Reading side-chain swaps in a minibinder for a Dictyoglomus glycosyl transferase

The target is a WecB/TagA/CpsF family glycosyl transferase from Dictyoglomus, or possibly one domain of it.

Target sequence: MQIIKIFGIKFSSYDNMNEFRNHIKNFLSTDNCKSIFTPNAEMIARTVEDKSFREVLKRSEVNLPDGVGILLLAKKKGIRINRFPGIEAMLEILKLAEDLKIPIYFLGAKKEVVESMVNRIKIRYPNLVIAGYRDGYFKREEEENIISEINNSGAKILFVALGFPKQEFFIDKYKDKLKVNIAIGVGGSFDVLSGKKKRAPKIIRELNLEWFYRLLQDPKRILSRFPNLIRFIRFYFRYKDHEEVN

Starting binder sequence: MSKEEIRQIFAEVKNHEDFPELLIVIMMFALGDDFNSYHYDQIKGLSREEQEEMLAGYERVVLA

This is the structural model for those sequences.
Amino acid sequence: MQIIKIFGIKFSSYDNMNEFRNHIKNFLSTDNCKSIFTPNAEMIARTVEDKSFREVLKRSEVNLPDGVGILLLAKKKGIRINRFPGIEAMLEILKLAEDLKIPIYFLGAKKEVVESMVNRIKIRYPNLVIAGYRDGYFKREEEENIISEINNSGAKILFVALGFPKQEFFIDKYKDKLKVNIAIGVGGSFDVLSGKKKRAPKIIRELNLEWFYRLLQDPKRILSRFPNLIRFIRFYFRYKDHEEVN
Amino acid sequence: MSKEEIRQIFAEVKNHEDFPELLIVIMMFALGDDFNSYHYDQIKGLSREEQEEMLAGYERVVLA
């Protein structure tokens, strides 16, 4: 396992999936909570403007390189790494937890999404010990009770799907109170695993660019996300000229 | 940010040695959580001219 530092954030690059699984097993043998995040280009752009979010990523034990933007930044340092998408990390941890009978808790998404996902996961992983789950729609006043519910469930692995930056701030805030050994932010992976969001079939034709033409018909979506894109692009061009950043 | 500055940035992206990957990053930001391996494979499978048209289409929306 190799550690690569990008914008002061340590990224873990594994040679193979066995190395990742062994690292997860090591965390499960400790008596404290380890955090796993999956930063992508959007999260890096956020760290440029939000120092507290950058510190959350810097405090994490594992940051997995989730996306081409991270690979581009590594390439500027002369380092070649492979992507490690959050859903792939989640699937590997689920298989490991099934094999080892490690209890799991799911926190996040809409109620119908997390319920559908759990039902499908029970079918796919029939020996998995699911300690509990709940939707991600709660008030700040409820957070302490949610932590208590997770801890009382006996779970050792917590999957959090609250979306960035909320899920990373939540895990970091409660890391010392959580009795799980692993808390991982997985973003939209619950939606994918619920079957509510299709994994796309392999389609390679210009007729299959409907998503792009529909995107062009939604200028509000494009414009709302454009400032963050520009922050990343300017950081990317400047990063070649500034190898060290606070 | 001026329209001319935006045009300059997109010209730099188009001419960059990592252009196909930068275009993928642009689409990742635009789609957010909806972006997946299907979009990645589709963009990588486009000709350079089709990729440039995709960037130009996005740029036109931003400059509108």
């Amino acid at each position: 396992m190799q550690i690569i530092k990008i914008f002061g954030i340590k990224f873990s690059s594994y040679d193979n999936m066995n190395e990742f699984r062994n690292h997860i097993k090591n965390f499960l043998s400790t008596d404290n909570c380890k955090s796993i995040f999956t930063p992508n280009a959007e999260m890096i752009a956020r760290t440029v403007e939000d120092k507290s979010f950058r510190e959350v990523l810097k405090r994490s034990e594992v940051n997995l390189p989730d996306g081409v933007g991270i690979l581009l930044l590594a390439k500027k340092k002369g380092i070649r790494i492979n992507r490690f998408p959050g859903i792939e990390a989640m699937l590997e941890i689920l298989k490991l937890a099934e094999d080892l009978k490690i209890p799991i808790y799911f926190l996040g998404a809409k109620k119908e999404v997390v319920e559908s996902m759990v039902n499908r996961i029970k079918i796919r992983y029939p020996n998995l010990v699911i300690a509990g789950y709940r939707d991600g729609y709660f008030k700040r006043e409820e957070e302490e009770n949610i932590i208590s519910e997770i801890n009382n469930s006996g779970a050792k692995i917590l999957f959090v799907a609250l979306g960035f930056p909320k899920q990373e701030f939540f895990i970091d805030k409660y890391k010392d109170k959580l009795k799980v050994n692993i808390a991982i932010g997985v973003g939209g992976s619950f939606d994918v695993l619920s079957g509510k969001k299709k994994r796309a079939p392999k389609i390679i034709r210009e007729l299959n660019l409907e998503w792009f033409y529909r995107l062009l018909q939604d200028p509000k979506r494009i414009l709302s996300r454009f400032p963050n894109l520009i922050r990343f692009i300017r950081f990317y061009f400047r990063y070649k000229d500034h190898e060290e950043v606070n | 940010m001026s329209k001319e500055e935006i045009r300059q940035i997109f010209a730099e992206v188009k001419n960059h040695e990592d252009f196909p990957e930068l275009l993928i990053v642009i689409m990742m930001f635009a789609l957010g959580d909806d972006f997946n391996s299907y979009h990645y494979d589709q963009i990588k499978g486009l000709s350079r001219e089709e990729q440039e048209e995709m960037l130009a289409g996005y740029e036109r929306v931003v400059l509108a």

Every structure and outcome here is a computer prediction, not a measurement.

The first candidate carries the binder swaps Asp18Met/Tyr38Asn/Val61Trp. Asp18 forms a salt bridge with the target's Lys75 and a hydrogen bond with its Tyr236, Tyr38 touches target Ala200, and Val61 rests against target Leu216, Pro219 and Ile222. What do these swaps do to the strength of the complex?

Prediction: They weaken it greatly, and the model cannot place the binder reliably. Lost charge pairing or crowding by tryptophan could contribute, but neither is isolated. The starting design remains the running best.

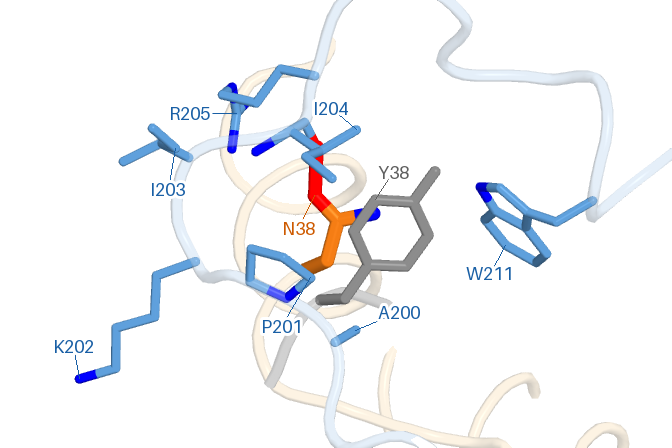
Tyr38Asn near target Ala200, Arg205 and Trp211, with the old side chain gray, the new one orange and target residues blue. Each close-up shows one of several predicted models, with close polar atoms joined by dashes; a bond that most other predictions lack is treated as absent in the text.

Val61 sits in the binder's fourth helix, against that same target patch. Does Val61Ile alone loosen the binder's hold?

Prediction: No, the hold is about the same, and the swap is not kept. Isoleucine touches target Pro219 and Ile222 but not Leu216, so its extra carbon apparently buys nothing.

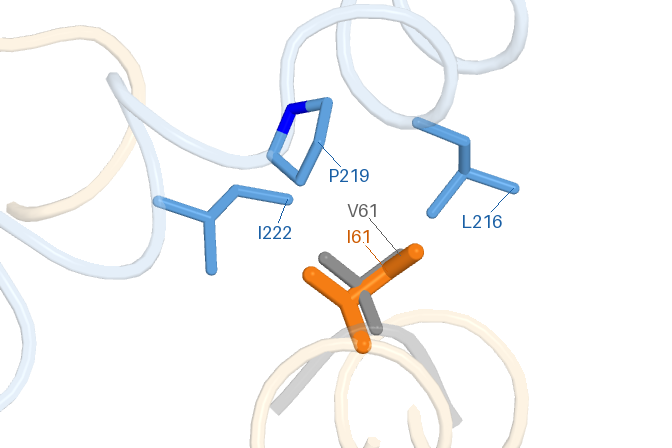
Val61Ile beside target Leu216, Pro219 and Ile222.

Next comes Asp18Gln/His39Leu/Ile43Asn. Asp18 pairs with target Lys75 from a loop, while His39 and Ile43 in the third helix lean on target Trp211. How does affinity change?

Prediction: Affinity falls. Gln18 keeps the hydrogen bond to target Tyr236 but has no charge for Lys75, which pairs with binder Glu21 instead. Neither Leu39 nor Asn43 touches the target steadily. Any of these losses could matter.

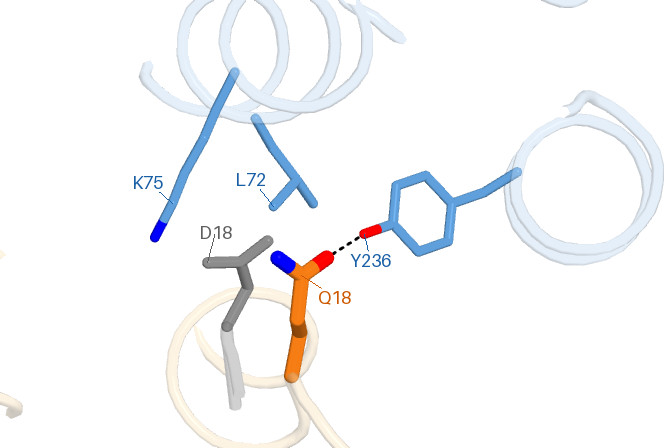
Asp18Gln with target Leu72, Lys75 and Tyr236.

Val62, near the end of the binder's fourth helix, touches target Phe226. How would you characterise the effect of Val62Leu on binding?

Prediction: Favourable, as binding improves. Leucine keeps Phe226 and also reaches target Leu223, probably because its longer side chain covers more of this greasy patch. Binder Met28 also gains contact with target Asn40 and Ala41. This candidate becomes the running best, so Leu62 carries forward.

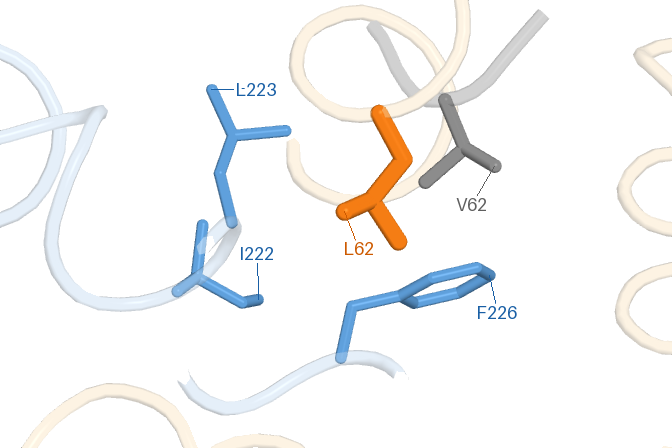
Val62Leu beside target Ile222, Leu223 and Phe226.

Leu22, in the binder's second helix, lies against target Leu72 and Tyr236. What does Leu22Ile do to affinity?

Prediction: It reduces it sharply. Isoleucine keeps Tyr236 but loses Leu72. It branches closer to the backbone than leucine, which may suit this site less well in the present binder.

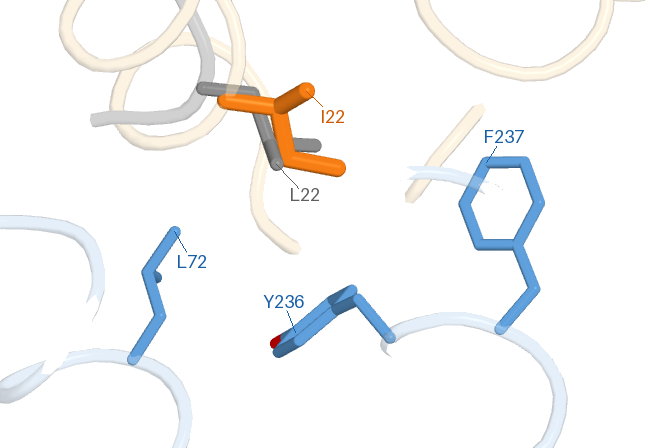
Leu22Ile among target Leu72, Tyr236 and Phe237.

Consider Glu5Asp/Glu21Lys/Phe29Leu. Glu5 grazes target Arg234, and Glu21 touches target Val68 and Leu72. Phe29, in the second helix, nestles among target Ala41, Glu42, Asn228, Leu229 and Phe232, with a backbone hydrogen bond to Arg225. What happens to the strength of the complex?

Prediction: It drops a long way. Asp5 has no lasting contact, Lys21 loses Val68, and Leu29 gives up Ala41, Glu42 and Asn228. An underfilled pocket is a plausible cause, as is a new positive charge near target Lys75.

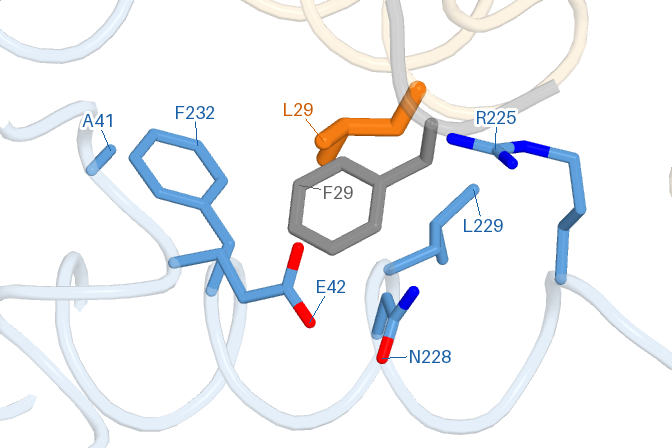
Phe29Leu among target Ala41, Glu42, Asn228, Leu229 and Phe232.

Return to binder Leu22, against target Leu72 and Tyr236. Does Leu22Ala reduce how well the binder holds on?

Prediction: Yes, severely, and no dependable bound arrangement emerges. Alanine is probably too short to cover those hydrophobic neighbours.

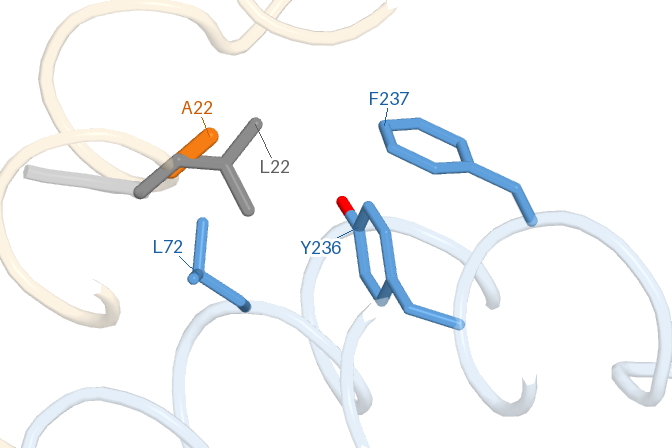
Leu22Ala with target Leu72, Tyr236 and Phe237.

Phe29Tyr adds a hydroxyl to the binder ring lying between target Ala41, Glu42, Leu229 and Phe232. How does affinity respond?

Prediction: It falls steeply. Tyrosine keeps target Asn228, Leu229 and Phe232, but loses Ala41, Glu42 and the backbone hydrogen bond to Arg225. The pocket may lack room for a hydroxyl, or a good partner for it.

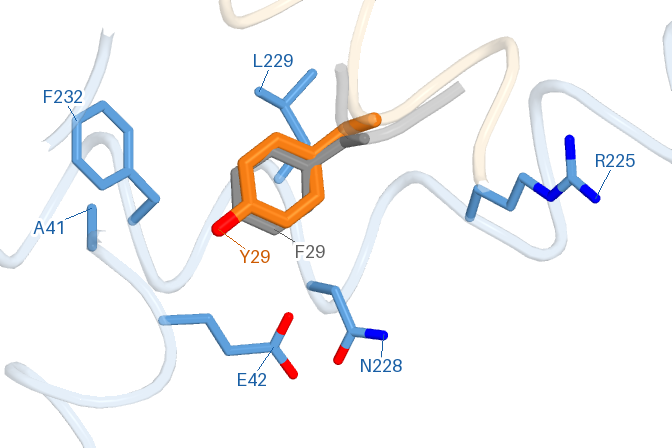
Phe29Tyr amid target Ala41, Glu42, Arg225 and Phe232.

Now take Phe10Asn/Glu12Ile/Leu22Arg. In the first helix, Phe10 has no steady target contact in the running best and Glu12 touches target Phe237; Leu22 meets target Leu72 and Tyr236. What is the effect on binding?

Prediction: Very unfavourable, with the binder's position left uncertain. Arginine brings charge into a hydrophobic site, and losing Phe10 might unsettle the binder's own fold, but the causes cannot be separated.

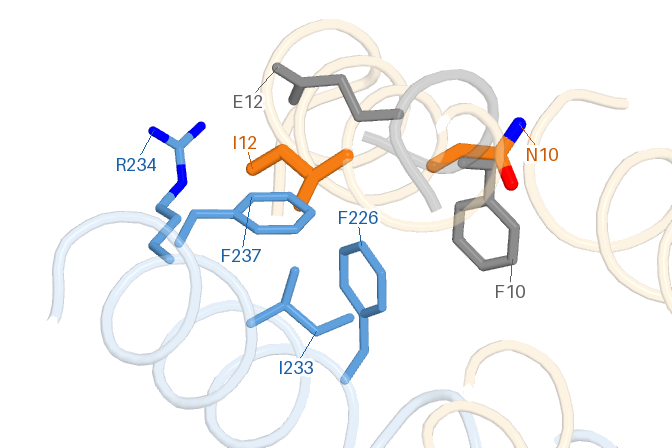
Glu12Ile and Phe10Asn, laid onto the earlier design's pose, near target Phe226, Ile233, Arg234 and Phe237.

Binder Phe29 spans the space from target Ala41 to Phe232. What does Phe29Trp do to affinity?

Prediction: It reduces it greatly. Tryptophan keeps the same side-chain neighbours, yet the backbone hydrogen bond to target Arg225 goes, as do the target contacts of binder Met28 with Asn40 and Ala41. The larger ring may nudge the helix out of its seat.

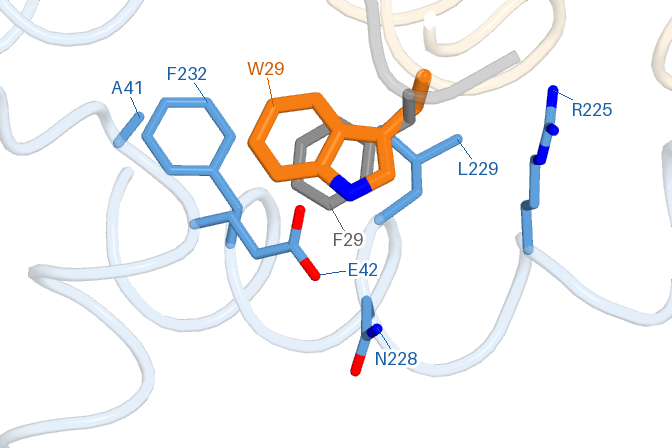
Phe29Trp among target Ala41, Arg225, Leu229 and Phe232.

Glu5, in the binder's first helix, only brushes target Arg234. What does Glu5Asp alone do to the strength of the complex?

Prediction: Nothing notable, and the running best stands. The shorter aspartate loses a contact that seems to matter little. This suggests that Glu5Asp/Glu21Lys/Phe29Leu suffered mainly from one or both of its other swaps.

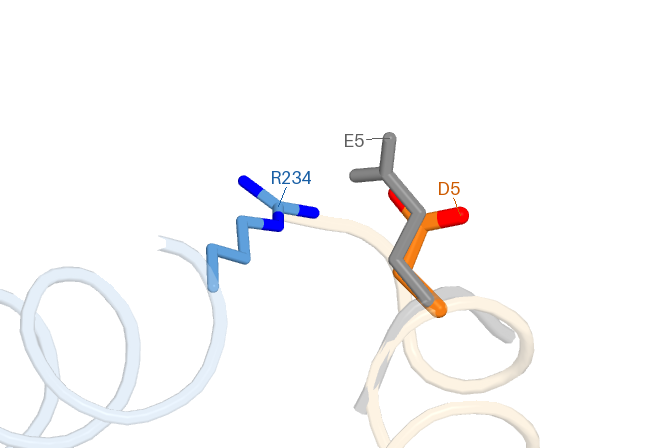
Glu5Asp near target Arg234.

Binder Leu62 rests on target Leu223 and Phe226. Does Leu62Phe loosen the hold?

Prediction: Yes, the hold is reduced, although phenylalanine keeps both neighbours and adds target Ile222 and Leu229. The local contacts do not explain the drop. Binder Asp33 leaves target Gly188, so the rigid ring may disturb the fit elsewhere.

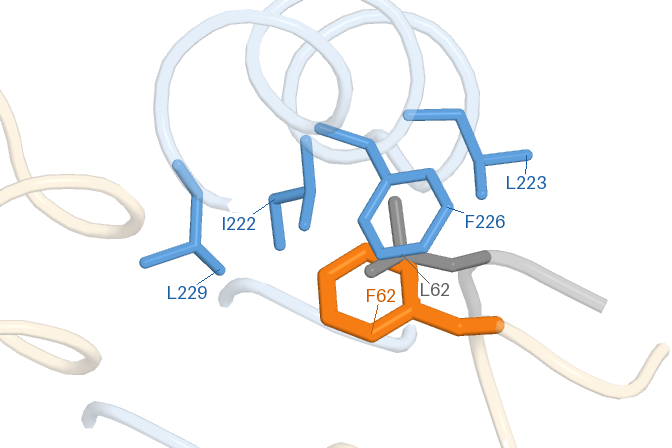
Leu62Phe against target Ile222, Leu223, Phe226 and Leu229.

In Met1Arg/Phe29Tyr/Leu62Met, the outgoing Met1 touches target Phe226 and Ile230, Phe29 occupies its pocket by target Ala41 and Phe232, and Leu62 covers target Leu223 and Phe226. How does affinity change?

Prediction: It falls sharply. The binder shifts on the target, Arg1 finds no steady partner, and Met62 keeps leucine's neighbours. Tyr29 retains the backbone bond to Arg225 this time but again loses Ala41. Given its effect alone, Phe29Tyr could account for much of the decline.

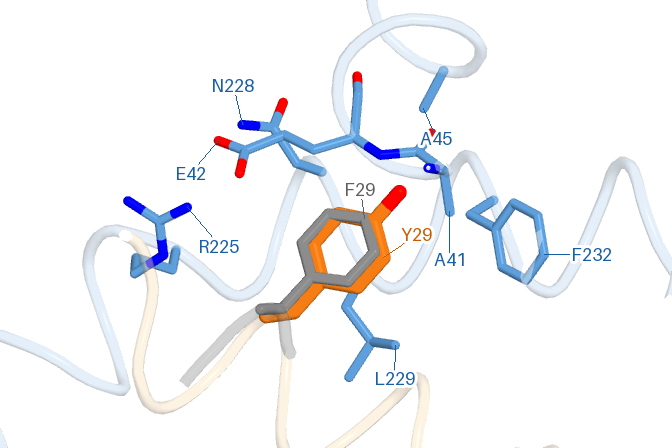
Phe29Tyr beside target Ala41, Glu42, Arg225 and Phe232.

Consider Ile24Ala/Leu31Met/Met54Gln. Ile24 touches target Val68, Leu31 lies along target Arg214 with a backbone hydrogen bond to Arg221, and Met54 leans on target Trp211. How would you characterise the effect on binding?

Prediction: Unfavourable, as binding suffers. Ala24 and Met31 hardly reach their neighbours, and the bond to Arg221 disappears. Gln54 still meets Trp211, though with a more polar side chain. Thinner hydrophobic packing is a likely reason, with no single swap identifiable as the cause.

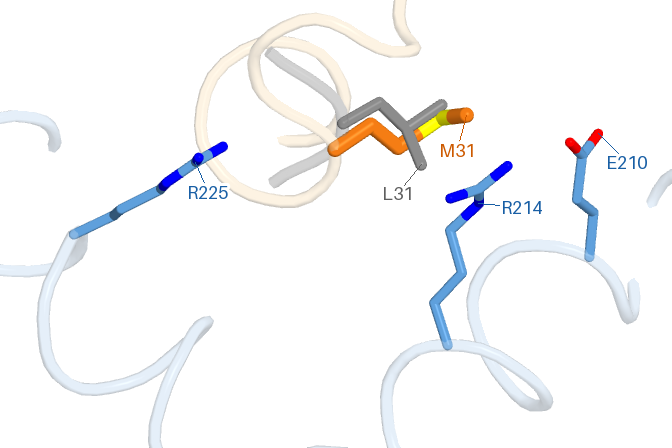
Leu31Met near target Glu210, Arg214 and Arg225.

The next candidate is Glu21Tyr/Leu31Ile/Leu62Met. Glu21 touches target Val68 and Leu72, Leu31 meets target Arg214 and Arg221, and Leu62 sits on target Leu223 and Phe226. What does this do to affinity?

Prediction: It reduces it greatly. Tyr21 and Met62 keep the old neighbours, while Ile31 trades Arg214 for Trp211 and adds a backbone bond to Arg225. Binder Ile9 and Met28 lose target contacts, but the contacts give no clear reason for so large a fall.

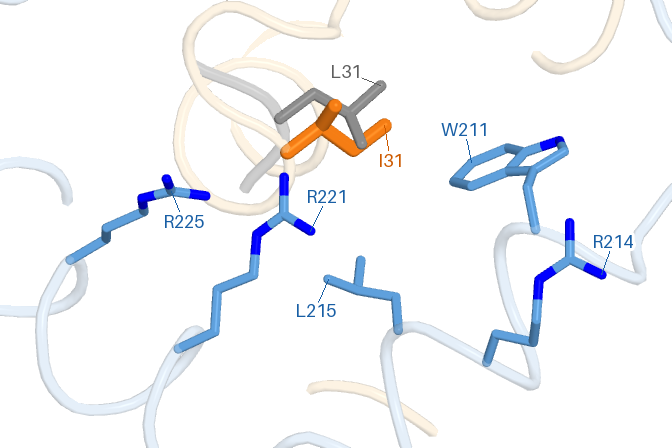
Leu31Ile among target Trp211, Arg214, Arg221 and Arg225.

Now take Glu12Arg/Leu22Ile/Met28Glu. Glu12 touches target Phe237, Leu22 meets target Leu72 and Tyr236, and Met28 in the second helix rests against target Asn40 and Ala41. What do these swaps do to the strength of the complex?

Prediction: They strengthen it, and all three enter the new running best. Arg12 stays on Phe237, Ile22 again loses Leu72, and Glu28 accepts a hydrogen bond from the backbone of target Val68. That bond may anchor the helix, and arginine can sit well against an aromatic ring. Since Leu22Ile alone was predicted to be very costly, one or both companions apparently compensate for it or change how it fits.

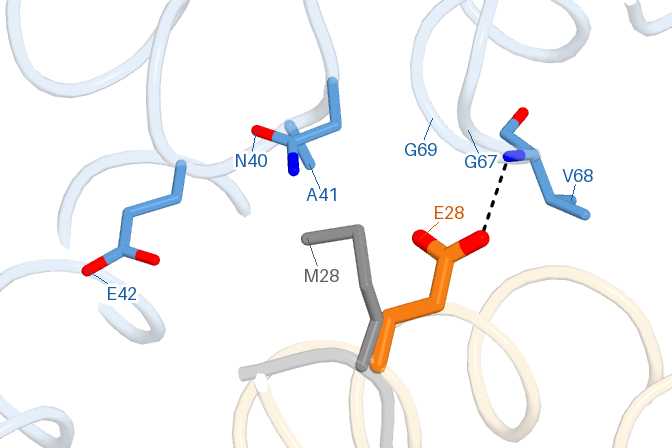
Met28Glu near target Asn40, Ala41, Gly67, Val68 and Gly69.

Ser37, in the binder's third helix, has no lasting contact with the target. Does Ser37Asp reduce the hold?

Prediction: Yes, it does. Aspartate gains a salt bridge with target Arg83 but also lies near the negatively charged target Glu88. Binder Phe29 loses its backbone bond to Arg225, and Leu31 and Asp33 lose contacts too. Repulsion and these small rearrangements may outweigh the new charge pair, and the swap is not kept.

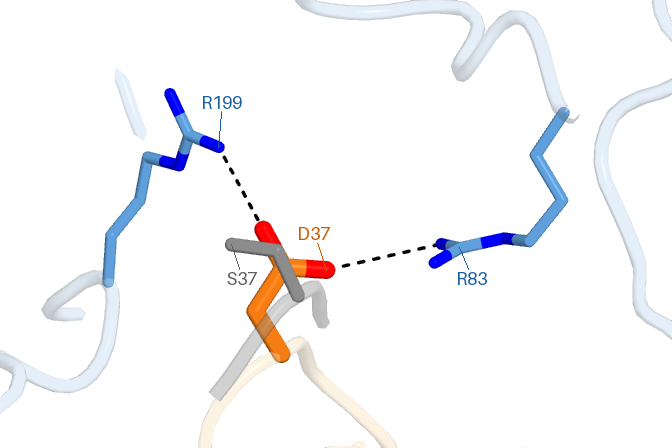
Ser37Asp beside target Arg83 and Arg199.

The best design overall carries Glu12Arg/Leu22Ile/Met28Glu/Val62Leu. It is predicted to bind far better than the starting design, with a confidently modelled interface.

Final binder sequence: MSKEEIRQIFARVKNHEDFPEILIVIMEFALGDDFNSYHYDQIKGLSREEQEEMLAGYERVLLA

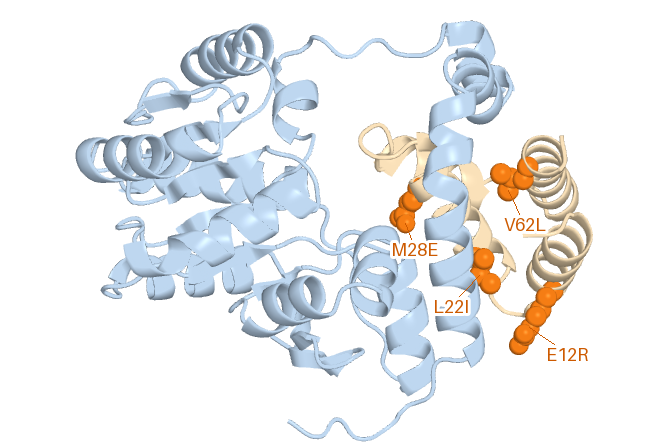
The whole final complex, with the target pale blue, the binder pale orange and the side chains that differ from the start as orange spheres.

What does this target want from a binder? The predictions favour a hydrophobic second helix, with Ile24 and Val25 against target Val68 and Ile26 against target Leu229. They strongly favour phenylalanine at binder position 29, where both tyrosine and tryptophan are costly. Position 22 appears to need a substantial aliphatic side chain against target Tyr236: leucine, or isoleucine when accompanied by Arg12 and Glu28, but not alanine. At position 62, leucine suits target Phe226 better than valine or phenylalanine, while positions 5 and 61 tolerate the conservative swaps tried.

Around this core, the favoured design pairs binder Asp18 with target Lys75, Asp34 with target Lys197, Arg214 and Arg221, and Glu28 with the target's Val68 backbone, though none of these links was tested alone. The predictions argue against aspartate at binder position 37, against enlarging the ring at 29, and against assuming that an added contact means a firmer hold.